Interviewer: The target is a DUF3859 domain-containing protein from Paracoccaceae, and the site is a patch of strands and adjoining loops.

The target sequence is: MIDPSVAALQLGVFCALQEMNQRPAPGTLSGWIHVPEGEIDFHWPDRQIVPAQIGLAFGVKSRMTPGVFASGEMRVYRPGRTTPETWDSTFTDLSDQFGFFRFDREDELIPGTWRFEAWAGETRLYAVEFEVAPTAALPRIAQACGAIS

The starting minibinder, 93 residues long, is: SNEPSIERTFIGARGNVRSVNILDSELDAIGKHDDPAAQRAAADRLTESLRERLDAAAKPGEPAIFDAANEALFRRGMREVLLEIVRRRKAAQ

Backbone model:
């Protein structure tokens, strides 16, 4: 479900090969989020099935309708958790907001449903689900990012 | 006002929605500068004016549109929005 204030939404999977800044995010399990320096291009646009592999990232790009600005937060629910990881986010009509998760650690490779929600106060801007599967089920994506099963 | 303006809509920290008009003259005050640092400083001044107008627009019983975290996000994000609006206005000439 996408709120009418969201004009565009793209989702997918990408190889997280570029350097990214880290920003403190106390609402996350690691305490940090990755902040891209520029645009993110999905290597697999529209893909919502993700191999559980370090070096992959997945998530959402969104753009607000003309004239709309929102200060809000991302909420990401890992499989089996009822409390989301959260971080503050800005949503504008003139630039993409990025809400993604990058697999950096083995304990993050949790198969199952991952839910990404964007919120501006009490308004849910969007909700998107990804299915994370074992790497063996998706070998072509793993090979494309230089990982071998 | 009868001065040409654009309307911007803001969704605040509690989901409250406010609109403000940004006058063409306010955008032109940013765009008249050629120096990028001067443009950013002008954008910051307009951003603070917009924040104050949005705060002042709160009606009795409505939640505040900003908290400390939201103010910081607004200041950073709105500067970039204003600079992009000005860039697009110049390009459309």

How do they meet?

Designer: The binder's first strand forms backbone hydrogen bonds with target Gly67 and Phe69, while its third helix lies across target Ser71, Phe69 and Leu94. None of these binders has been made or tested; structures and outcomes alike are computed.

Interviewer: Binder Arg14, in a loop, grazes target Glu122. Does Arg14Gly undermine what the starting design does well?

Designer: No, it keeps pace in the predictions. Glycine only brushes target Gly121 and Glu122, and the arginine seems to contribute little. The starting design remains the current lead.

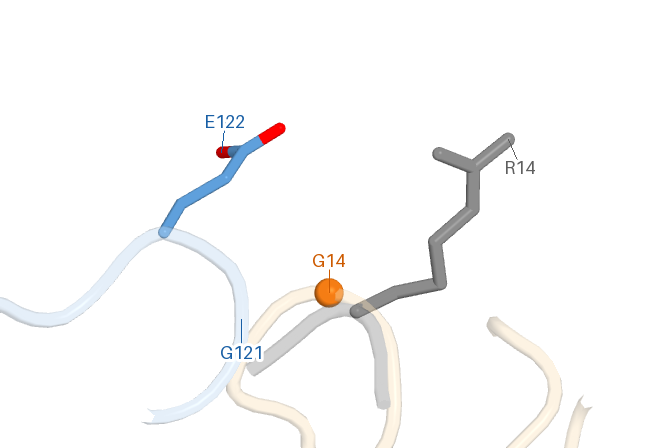
Arg14Gly near target Gly121 and Glu122, with the old side chain gray, the new residue orange and the target's residues blue. These views use one predicted model apiece and draw its polar contacts as dashes; the text goes by what most predictions agree on, which may be fewer bonds.

Interviewer: Binder Glu7, on the first strand, just reaches target Gly67. Would the Glu7Leu variant outcompete the current lead?

Designer: Plausibly not; they look evenly matched in the predictions, so Glu7 stays. Leucine makes the same marginal contact, probably too little for its hydrophobicity to matter.

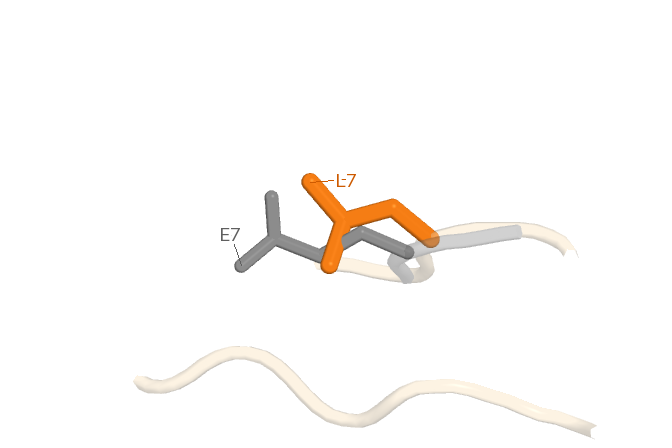
Glu7Leu, with no target residue near enough to be drawn.

Interviewer: Binder Glu84, on the third helix, rests against target Leu94. Any binding benefit from Glu84Ser?

Designer: None. It's predicted to be a severe liability. Serine may be too short to reach that leucine, but the variant's placement is too uncertain for contacts to explain the loss.

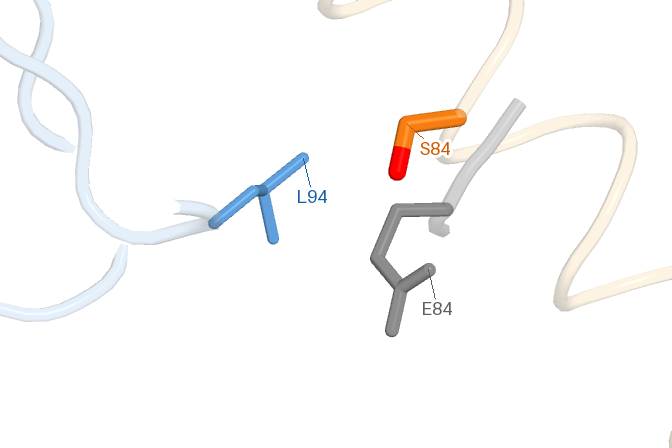
Glu84Ser beside target Leu94.

Interviewer: Binder Arg14 skims target Glu122, and Ile85 on the helix contacts target Leu94. Does Arg14Lys + Ile85Leu reduce affinity?

Designer: No, it raises predicted affinity, and this variant becomes the current lead. Lys14 lies against target Glu122 and forms a salt bridge, while Leu85 keeps the hydrophobic contact. The charge pair is a plausible reason, but neither substitution can take the credit alone.

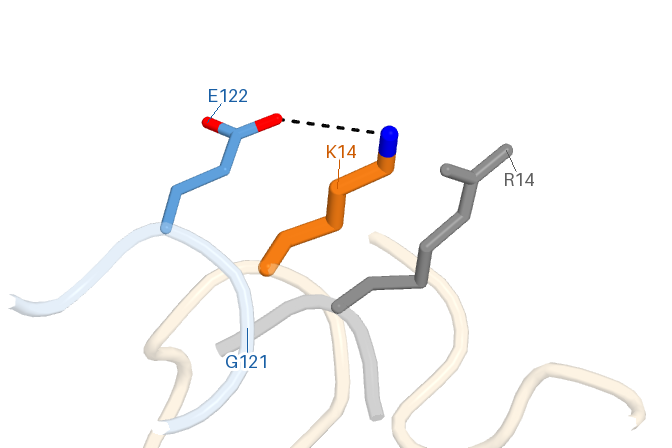
Arg14Lys with target Gly121 and Glu122.

Interviewer: On the binder's helix, Arg76 grazes target Asp88, while Arg88 leans on target Leu94 and hydrogen-bonds to its backbone. Does Arg76His + Arg88Pro undermine the current lead?

Designer: Yes, it undermines predicted binding. Neither new residue keeps a steady hold on the target. Proline cannot donate that hydrogen bond and may distort the helix, though the histidine could share the blame.

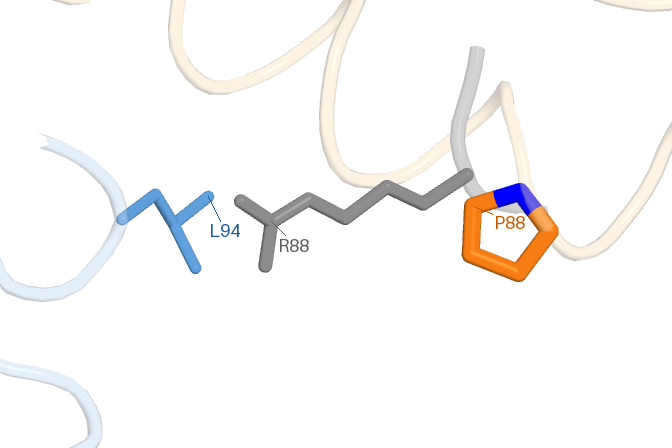
Arg88Pro beside target Leu94.

Interviewer: Binder Glu7 brushes target Gly67, and Leu73 on the helix covers target Ser71, Gly72 and Asp88. Would Glu7Tyr + Leu73Met outcompete the current lead?

Designer: No, it would be expected to lose. Tyr7 remains peripheral, while Met73 keeps those contacts and adds a backbone hydrogen bond with target Ser71. Binder Phe10 also reaches target Ala70. These contacts don't explain the loss, and either substitution could be responsible.

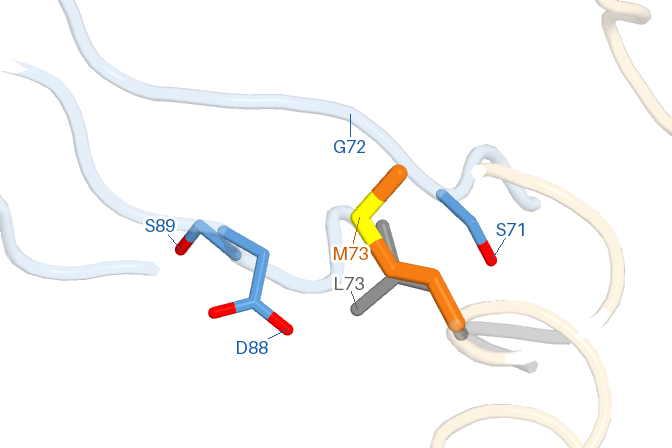
Leu73Met among target Ser71, Gly72, Asp88 and Ser89.

Interviewer: Binder Gly77, in the same helix, scarcely meets target Phe69 and Thr90. Any binding benefit from Gly77Ala?

Designer: Yes, a predicted benefit, and it is carried forward. Alanine nestles against both residues. Binder Arg8, Phe10 and Glu80 also gain contacts with target Phe69, Ala70 and Thr90, respectively. In this background, the methyl group may fill a small gap or steady the helix.

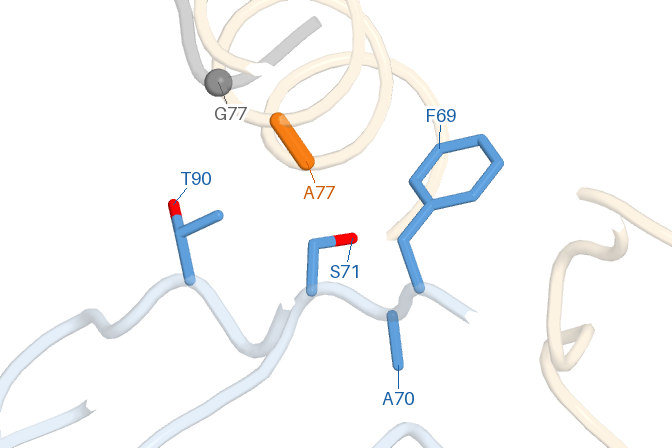
Gly77Ala with target Phe69, Ala70, Ser71 and Thr90.

Interviewer: Binder Asn70, earlier in that helix, lightly touches target Ser71. Does Asn70Gln reduce affinity?

Designer: No, it raises computed affinity and joins the current lead. Glutamine presses against target Ser71 and hydrogen-bonds to its backbone, probably because the extra methylene brings the amide within reach. That apparently outweighs the contacts that binder Arg8, Phe10 and Leu73 lose with target Phe69, Ala70 and Gly72.

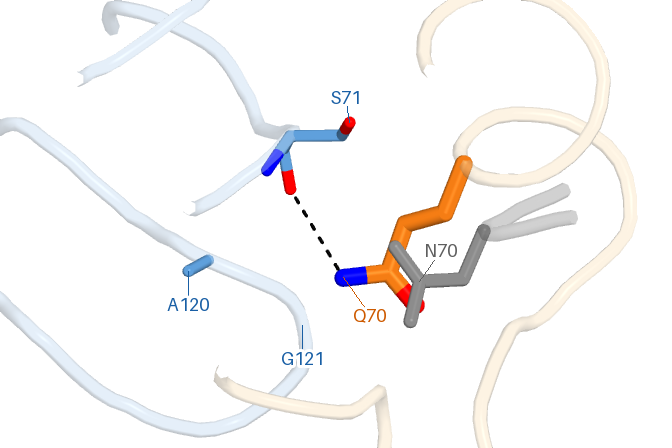
Asn70Gln with target Ser71, Ala120 and Gly121.

Interviewer: Binder Glu84 still sits against target Leu94. Does Glu84Asp undermine the current lead?

Designer: Yes, modelled binding weakens. Aspartate keeps both the charge and the contact, so the cause isn't obvious. Taken with the serine variant, it suggests that glutamate's length matters here.

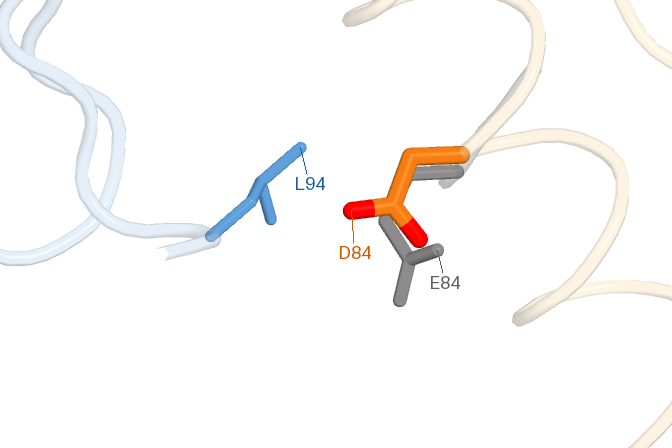
Glu84Asp beside target Leu94.

Interviewer: Binder Ala77 contacts target Phe69 and Thr90. Would the reversal, Ala77Gly, outcompete the current lead?

Designer: Plausibly not; the predictions have them evenly matched, and Ala77 stays. Both contacts fade, but binder Leu73 picks up target Gly72 and binder Val81 picks up target Thr92. Those may compensate, so alanine's advantage seems to depend on its surroundings, which now include binder Gln70.

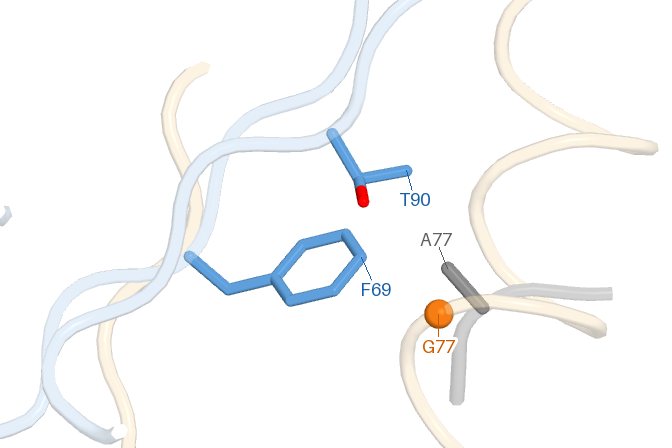
Ala77Gly facing target Phe69 and Thr90.

Interviewer: Binder Phe74, on the helix, lies against target Phe69. Any binding benefit from Phe74Asn?

Designer: None. It's a predicted liability. Asparagine hydrogen-bonds to target Ser71, and the binder shifts. Despite some new contacts, binder Thr9 and Ile11 leave target Val68, and binder Ala13 loses its backbone hydrogen bond with target Glu122. Polar bonds seem a poor trade for contact between the two aromatic rings.

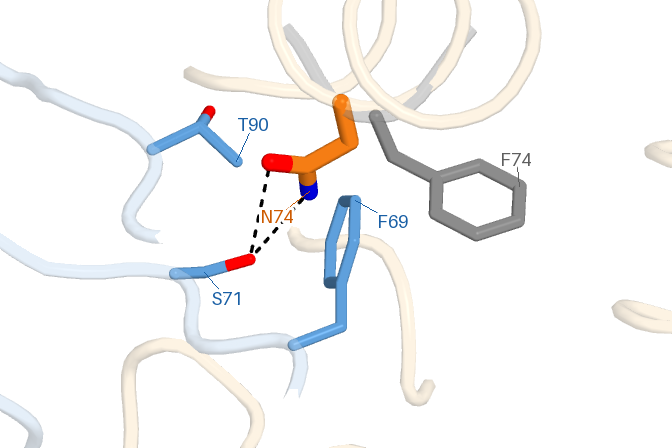
Phe74Asn with target Phe69, Ser71 and Thr90, the old binder overlaid on the new pose.

Interviewer: Binder Met78, one turn along, also touches target Phe69. Does Met78Leu reduce affinity?

Designer: Yes, it reduces predicted affinity. Leucine still meets the ring, and a few contacts appear elsewhere, but binder Ala77 loses its packing there, as do binder Gln70 at target Ser71 and binder Thr9 at target Val68. Branched leucine may seat the helix less comfortably than flexible methionine.

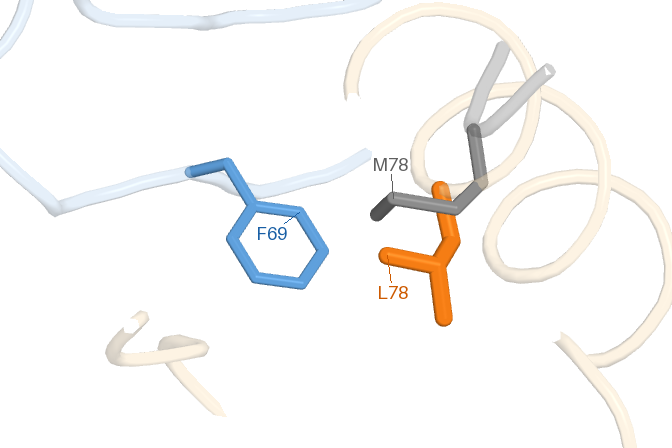
Met78Leu beside target Phe69.

Interviewer: Binder Leu85 rests on target Leu94. Does Leu85Ala undermine the current lead?

Designer: Yes, it undermines computed binding. Alanine hardly reaches that leucine, and a new contact between binder Val81 and target Thr92 apparently can't compensate. This position probably needs hydrophobic bulk.

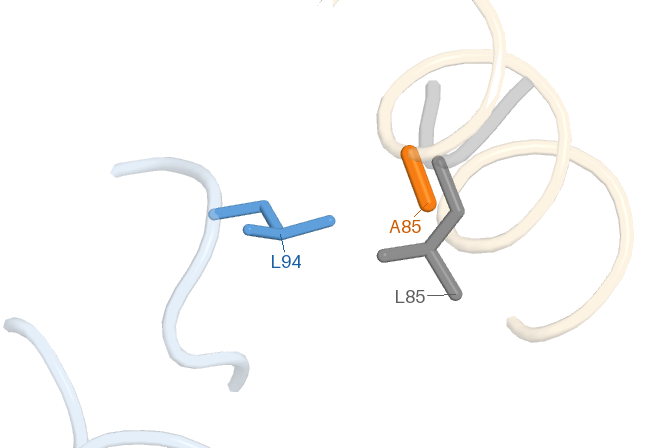
Leu85Ala beside target Leu94.

Interviewer: Binder Lys14 forms the loop's salt bridge with target Glu122. Would Lys14Leu outcompete the current lead?

Designer: No, by the predictions it would lose. Leucine touches the glutamate but cannot pair with its charge, which suggests that the salt bridge contributes.

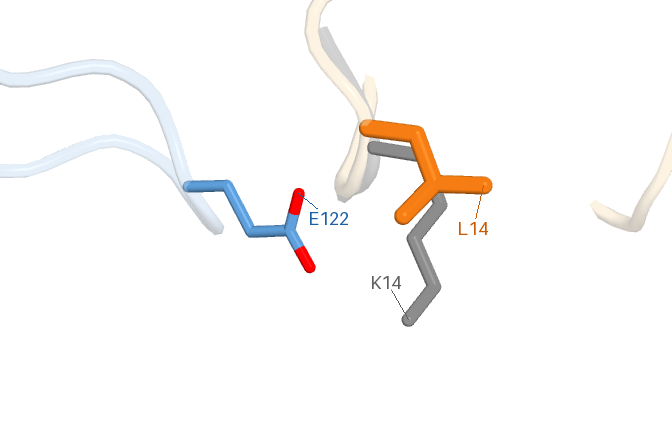
Lys14Leu beside target Glu122.

Interviewer: Binder Arg8, on the first strand, contacts target Gly67 and forms a salt bridge with target Asp93. Any binding benefit from Arg8Tyr?

Designer: No predicted benefit, no harm, so Arg8 stays. Tyrosine spreads over target Gly67, Val68, Phe69 and Asp93, hydrogen-bonding to the last. Other packing contacts come and go, but two salt bridges disappear: Arg8's own, and one between binder Arg76 and target Asp88. Gains and losses may cancel.

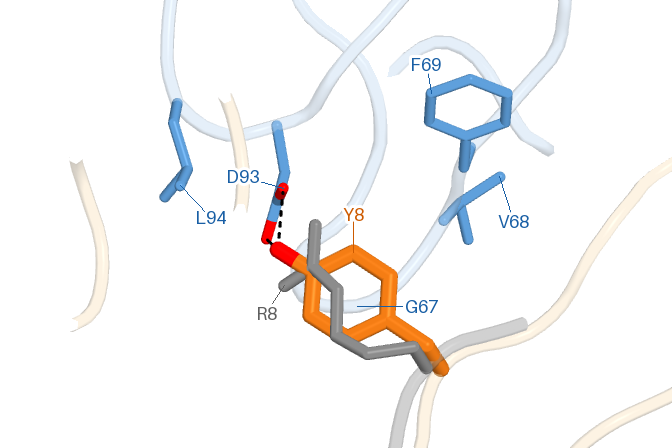
Arg8Tyr among target Gly67, Val68, Phe69, Asp93 and Leu94.

Interviewer: Which design comes out best overall?

Designer: The one carrying Arg14Lys + Asn70Gln + Gly77Ala + Ile85Leu. It is predicted to bind far better than the starting design, and its interface is modelled with confidence.

Its sequence is: SNEPSIERTFIGAKGNVRSVNILDSELDAIGKHDDPAAQRAAADRLTESLRERLDAAAKPGEPAIFDAAQEALFRRAMREVLLELVRRRKAAQ

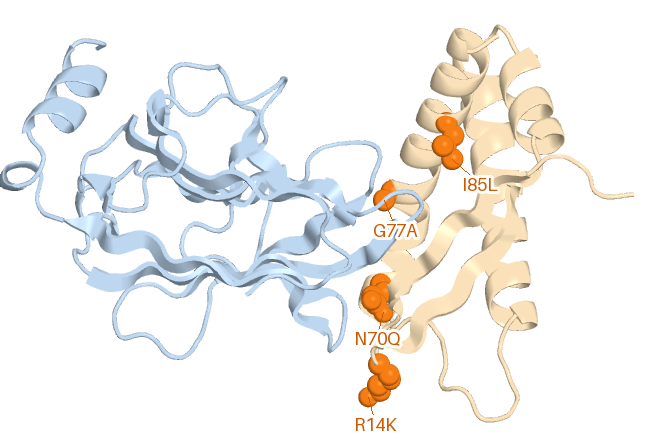
The final complex, with the target pale blue, the binder pale orange and the side chains that differ from the start as orange spheres.

Interviewer: So what does this target want from a binder?

Designer: The predictions favor a strand that pairs backbone to backbone with the target through binder Thr9 and Ile11, and a hydrophobic cluster around target Phe69. Binder Phe10, Phe74, Ala77, Met78 and Val81 form that cluster, with an aromatic ring preferred at 74, flexible methionine at 78 and a small residue fitting at 77.

At the edges, they favor lysine at binder position 14 to pair with target Glu122, and glutamine at 70 to reach the backbone of target Ser71. Around target Leu94, they favor glutamate at binder position 84, a bulky hydrophobic residue at 85 and possibly arginine at 88.

Binder position 7 tolerates leucine, and 8 tolerates tyrosine. The predictions argue against shortening 84 or 85, putting asparagine at 74, or using leucine at 14 or 78. Even a substitution that keeps its contact or adds a hydrogen bond can weaken predicted binding, so each has to be judged across the whole interface.